# Designing a minibinder against a putative pre-16S rRNA nuclease

The target is a putative pre-16S rRNA nuclease from Peptoniphilus.

Target sequence: MNRFLGLDVGDKYIGVSISDTTCTIASNLVTIRRTSNDKAYEEIEGILNDYNIGTVVVGVPINMDGSDTVMSKRIRKFARKLTPKFGVEVIFQDERFTSIEAERTLIQSNVRRENRKKYIDQLAASIILQTYIDRMNNDND

Starting binder sequence: LSPEYREGERRLAEELRRNGLEVDLDDPNFQVAVLQAAMYLLRGDERAARRYVAGVVELYAEQAARR

Predicted structure:
């Protein structure tokens, strides 16, 4: 079992998280700036190869009734290209509450409003991946 | 910054330094790690906080070994 990668795909930035080799703990890795789709895929490819990643967990901001939003459809389109491009498995993780939890953590930690945007994607990416890991480990118990 | 942020920062910095690893308090990646540790402390989840700190140290050690 190799590491998992977590992605919080936004319009301008992609927050990237990575698991440990036992897939127990997710932690932040990097923020990718989406200057173009090709450059974003290239940066993801580098990470996949550097850490020997076989599975990518991608957060999807679906509606509270479980239906796709415009944004979640765009995220699925972006992420589904990862499998044919790089041979990885893609798993979608419901992130309806992840951005709220990330921002709440920033506020409760007294991070100034002007600085929150630079951290929120990596923190959200860690929460996305950790949620999937916790669920996966509970299902395998 | 909150007490939970300062405690997360102290734990991460202390454990990284104990393992001979570089600590840059102004590095945004380190600051996000502190925020995640603080998240667990805000929830009162000491076990998750301890596991997270250990996991970050192992990731930093791995990245350092690649250099």

All structures and outcomes here are computed, so each verdict rests on a predicted interface and none on a measured affinity.

## The binder's second helix

Design 1 makes the replacement L42F in the binder's second helix. Judged against the starting sequence, its predicted hold on the target is looser. L42 rests against target Q108, and the larger phenylalanine reaches T105 as well. However, the binder shifts, and its V32 leaves target N28 while its L35 trades target Y119 for T105 and L123. The ring may gain its contact at the expense of the fit farther along the helix. The starting sequence remains the parent sequence, the one on which the next design is built.

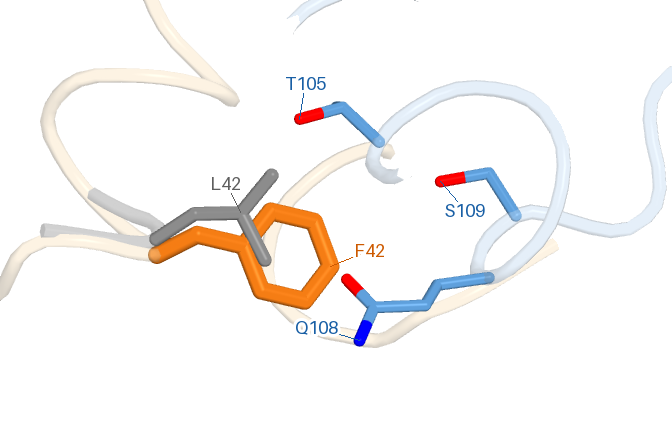
L42F near target T105, Q108 and S109, with the old binder laid onto the new pose, the old side chain in gray, the new one in orange and target residues in blue. Here and below, any dashes link polar atoms that lie close in one sampled model; the text follows the consensus of the predictions, so the two can differ.

Design 2 combines A33D with L42F. The complex is predicted to be tighter than with the parent sequence. A33 only grazes target N28, whereas aspartate hydrogen bonds to both S27 and N28, polar residues well suited to a carboxylate. F42 now lies against target Q108 and S109. Since only A33D separates this design from design 1, the aspartate appears to make the difference, perhaps by anchoring the helix to the target strand. Both replacements enter the parent sequence.

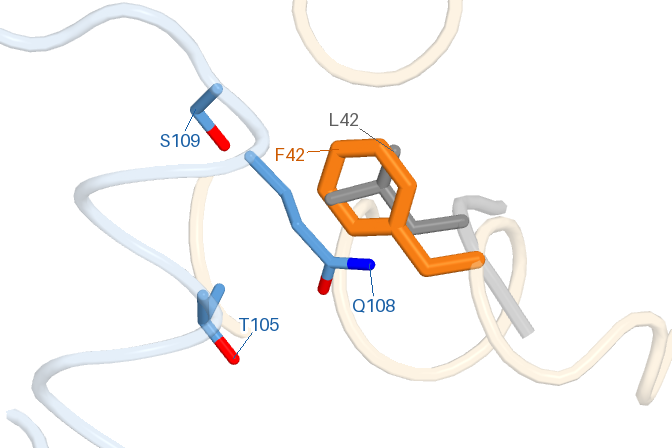
L42F beside target T105, Q108 and S109.

Design 3 carries V32R. It is expected to lose much of its affinity for the target. V32 nestles among target N28, Y119, Q122 and L123, and with arginine the model cannot place the binder reliably. A long, charged side chain may be hard to accommodate in this partly nonpolar site with the surrounding binder residues as they stand. The parent sequence keeps V32.

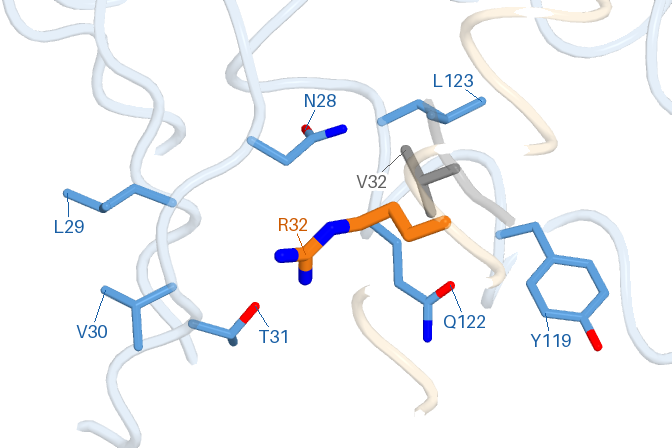
V32R with target N28, T31, Y119, Q122 and L123.

Design 4 introduces Q36D, one helical turn along. The predicted change in binding is a large decrease. Q36 hydrogen bonds to the backbone of target A26 and to S126, linking a strand and a helix of the target. No dependable complex emerges with aspartate, which is shorter, is charged and lacks glutamine's hydrogen bond donor. It probably cannot bridge the same partners, and Q36 stays.

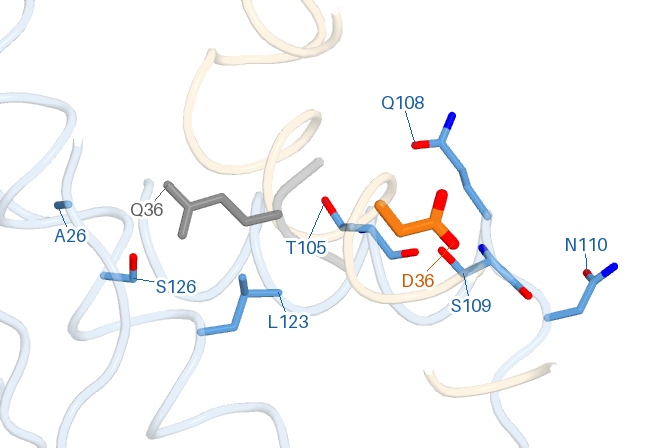
Q36D laid onto the earlier design's pose, with target residues including A26, L123 and S126.

## The N-terminus and the flanking contacts

Design 5 pairs S2N, in the binder's N-terminal loop, with R43L in its second helix. The computation predicts much weaker binding. S2 sits against target S109 and shares a backbone hydrogen bond with it, while asparagine bonds to the backbone of Q108 and touches S109 and N110. R43 forms a salt bridge with target E101, but leucine finds no lasting partner. Binder Y5 also leaves target S109, and binder N29 loses hydrogen bonds to target N28 and Q122. Either replacement could be behind this wider loosening, and neither is kept.

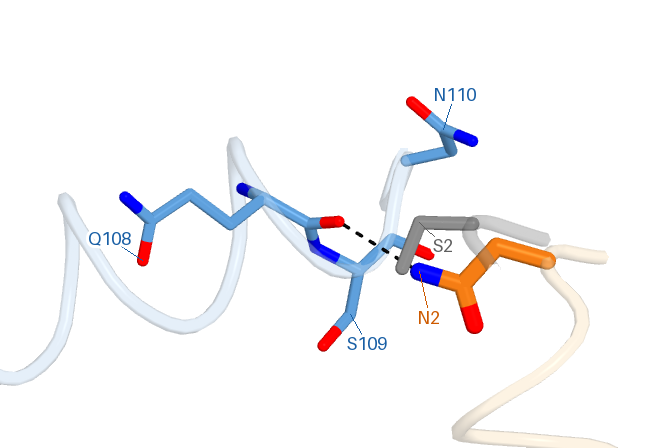
S2N beside target Q108, S109 and N110.

Design 6 combines L1M with E62I in the third helix. Its modelled binding is severely impaired. L1 merely brushes target S109, N110 and V111, whereas E62 forms a salt bridge with target R3. The variant has no well-defined placement on the target. Isoleucine cannot pair with a charge, which makes E62I the more natural suspect, although the two replacements are not tested separately. The parent sequence is unchanged.

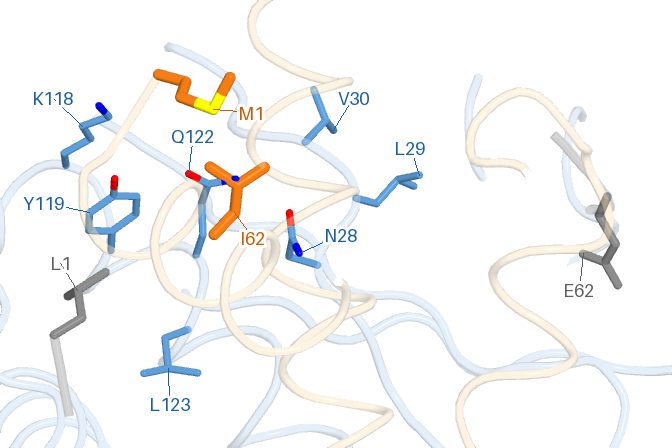
E62I and L1M laid onto the earlier design's pose, with target residues including N28, L29, Y119 and Q122.

Design 7 changes the first two binder residues, with L1V and S2K. Its predicted grip on the target is far looser than that of the parent sequence. Valine gives up leucine's faint contacts, and lysine lies against target N110 without the backbone bond that S2 makes to S109. Binder Q31 also loses its hydrogen bond to target Y119. The terminus may help position the second helix, but these few changes do not fully explain so large a drop. Both replacements are discarded.

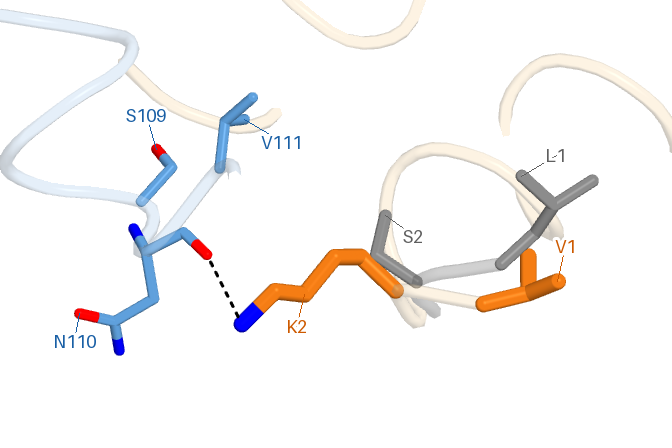
S2K and L1V near target S109, N110 and V111, with the old binder laid onto the new pose.

Design 8 places M39F in the second helix. The modelled complex is likely much looser than with the parent sequence. M39 fits among target E101, T105 and I127, and phenylalanine retains only T105. Binder R43 loses its salt bridge to target E101, and binder N29 its bonds to target N28 and Q122. A flexible methionine can follow an uneven surface, whereas a rigid ring may push the helix out of position. M39 is retained.

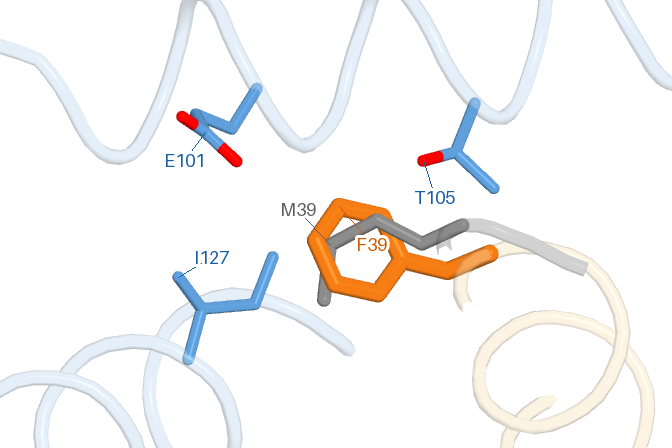
M39F with target E101, T105 and I127.

## The binder's third helix

Design 9 carries L59Q. It is expected to lose a great deal of affinity. In the parent sequence L59 lies against target D20, and in the starting complex against nearby I18. Glutamine instead hydrogen bonds to target S27. A new hydrogen bond need not be a net gain, because the polar group must shed water to make it, and here it probably fails to repay the lost leucine packing. L59 stays.

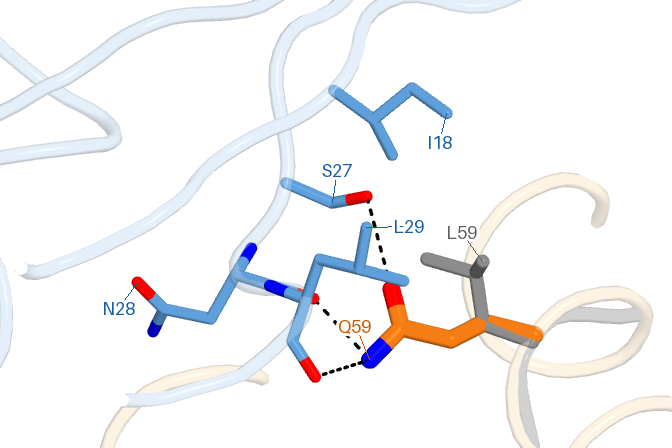
L59Q near target I18, S27, N28 and L29, with the old binder laid onto the new pose.

Design 10 introduces Y52L. The predicted change in binding is an increase. In the parent sequence Y52 only skims target I25, A26 and S27, whereas leucine settles against I25 and S27. Binder Y40 now reaches target I25 too, and binder E58 gains a salt bridge with target R3 and a hydrogen bond to the backbone of T21. The smaller side chain seems to let the third helix seat more closely. Y52L joins the parent sequence.

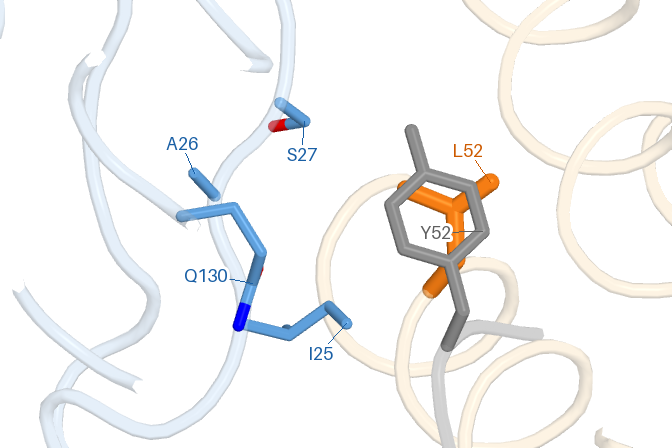
Y52L beside target I25, A26, S27 and Q130.

Design 11 combines F42A with L59R. The calculation points to weaker binding. F42 lies against target Q108 and S109, while alanine scarcely reaches Q108. L59, now packed among target I18, L29 and Y51, gives way to an arginine that keeps L29 and hydrogen bonds to S27 and the backbone of N28. Binder Q36, M39 and L52 also lose packing. The blame cannot be divided, but as in design 9, polar bonds from position 59 accompany a poorer prediction. Neither replacement is carried forward.

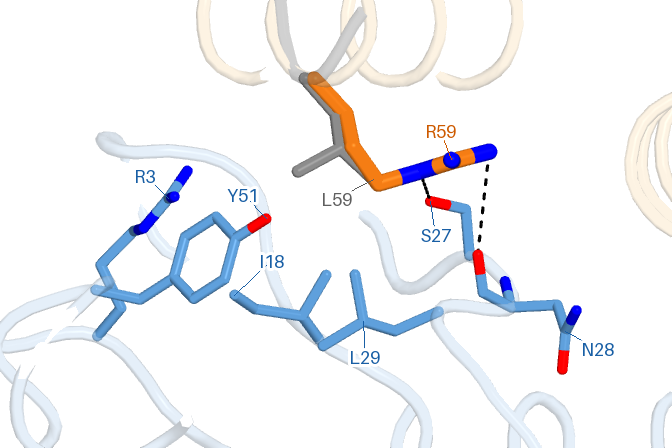
L59R with target R3, I18, S27, N28, L29 and Y51.

## The center of the interface

Design 12 makes M39F again, this time alongside L52. Its predicted binding is impaired. Once more, phenylalanine keeps target T105 but loses methionine's contacts with E101 and I127. Binder R43 again loses its salt bridge, and binder Q36 comes away from target L123. A loss in both backgrounds suggests that the ring itself fits poorly here, and the parent sequence keeps M39.

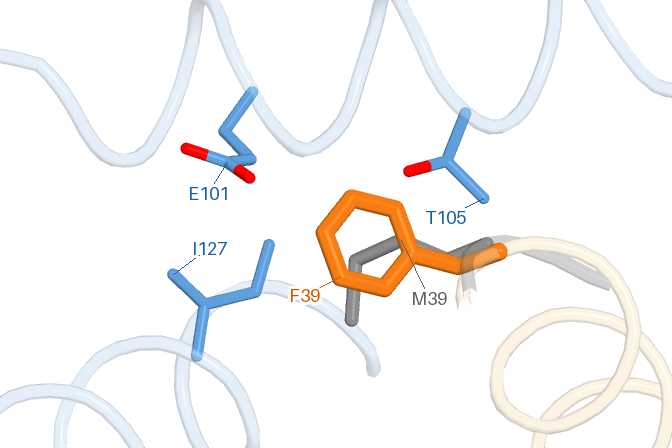
M39F among target E101, T105 and I127.

Design 13 pairs V32R with L35M, a turn apart on the second helix. Compared with the parent sequence, its predicted hold on the target is firmer. Arginine keeps valine's packing against target N28 and Q122, gives up Y119 and L123, and hydrogen bonds to T31 and Q122. L35 touches target L106 and Y119, whereas methionine spreads across K118, Y119, Q122 and L123. Binder N29, D33 and Q36 gain hydrogen bonds to the target strand, while binder S2 and Y5 release target S109.

The contrast with design 3 shows how much context matters. Methionine may cover the nonpolar surface that valine vacates, freeing arginine to reach polar partners. This remains an inference, since L35M is not tested alone and Y52L also separates the two designs. Both replacements enter the parent sequence.

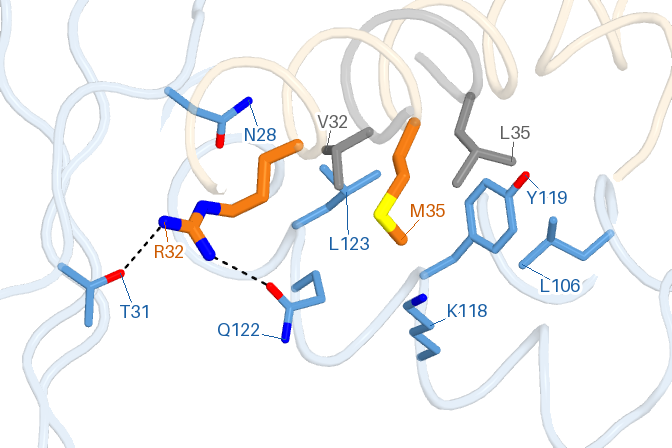
V32R and L35M with target N28, T31, L106, K118, Y119, Q122 and L123.

Design 14 combines R32L with R43G. The complex is predicted to be far looser than with the parent sequence, and its geometry is uncertain. Leucine cannot make the hydrogen bonds that R32 forms with target T31 and Q122. R43 by now has only a glancing contact with target T105, but glycine tends to destabilize a helix. Either effect could contribute, and both arginines stay.

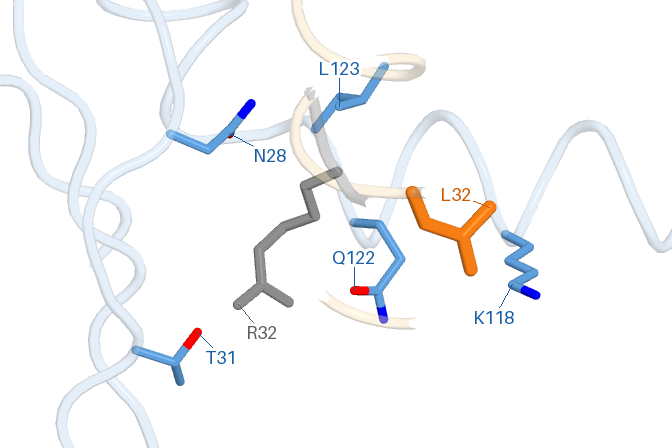
R32L laid onto the earlier design's pose, with target N28, T31, K118, Q122 and L123.

## Binder position 58 and the target loop

Design 15 carries M35A and E58P. It is expected to lose substantial affinity, and no reliable complex is obtained. Alanine is too small to cover target K118, Y119, Q122 and L123 as M35 does. E58, although close to the like charge of target D20, pairs with R3 and hydrogen bonds to both the side chain and backbone of T21. Proline offers none of these bonds and may distort the third helix. Each replacement has a plausible cost, and neither is kept.

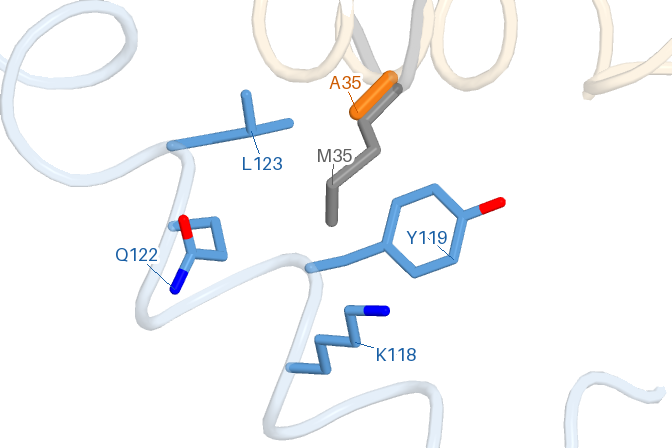
M35A laid onto the earlier design's pose, with target K118, Y119, Q122 and L123.

Design 16 combines Y40F in the second helix with E58R. The predicted effect on binding is a steep decrease. Y40 rests on target I25, and phenylalanine preserves the ring while removing its hydroxyl. Arginine reverses the charge that E58 presents to target R3. With the binder's position unresolved, repulsion from R3 is a reasonable but unconfirmed explanation, and Y40F may contribute. The parent sequence stands.

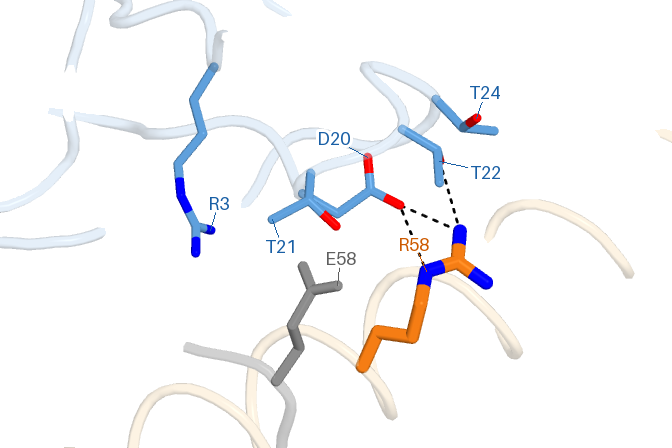
E58R near target R3, D20, T21, T22 and T24.

Design 17 pairs A48E with E58Y, both in the third helix. The model predicts greatly weakened binding and finds no convincing arrangement of the two proteins. A48 lightly touches target I25, so glutamate would bring a charge beside a nonpolar side chain. Tyrosine is bulky and cannot reproduce the salt bridge from E58 to target R3. Designs 15 to 17 together suggest that E58 matters, though each includes a second replacement. Neither A48E nor E58Y is adopted.

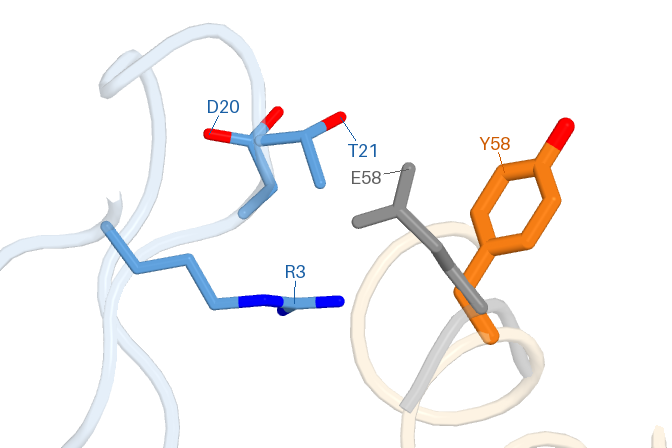
E58Y near target R3, D20 and T21.

## What the target asks of a binder

The best sequence overall is design 13, which carries V32R, A33D, L35M, L42F and Y52L. It is predicted to bind far better than the starting sequence, with a confidently modelled interface.

Final binder sequence: LSPEYREGERRLAEELRRNGLEVDLDDPNFQRDVMQAAMYLFRGDERAARRLVAGVVELYAEQAARR

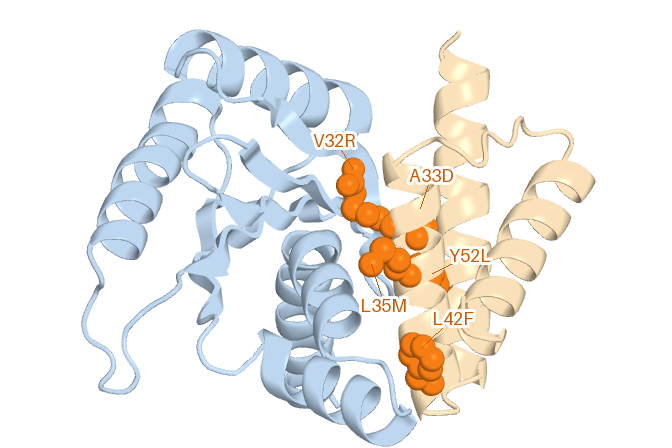
The whole final complex, with the target in pale blue, the binder in pale orange and the side chains that differ from the start as orange spheres.

Along the binder's second helix, the predictions favor a polar group of residues next to a nonpolar one. N29, R32, D33 and Q36 hydrogen bond to the target between A26 and T31, with R32 also reaching Q122 and Q36 reaching S126. M35, M39 and F42 cover the target helices around T105, L106, Y119 and L123, with flexible methionine preferred to phenylalanine at position 39. R32 and F42 are favored only in combination, arriving with M35 and D33 respectively.

Along the third helix, the predictions favor leucine at position 52, against target I25 and S27, and at position 59, against target I18, L29 and Y51. They also support keeping glutamates at positions 58 and 62 opposite target R3, although that evidence comes from paired replacements.

The changes to avoid, on these predictions, are a short acid at position 36, a rigid ring at 39, a polar side chain at 59, loss of the acids facing target R3, and probably glycine or proline within the contacting helices.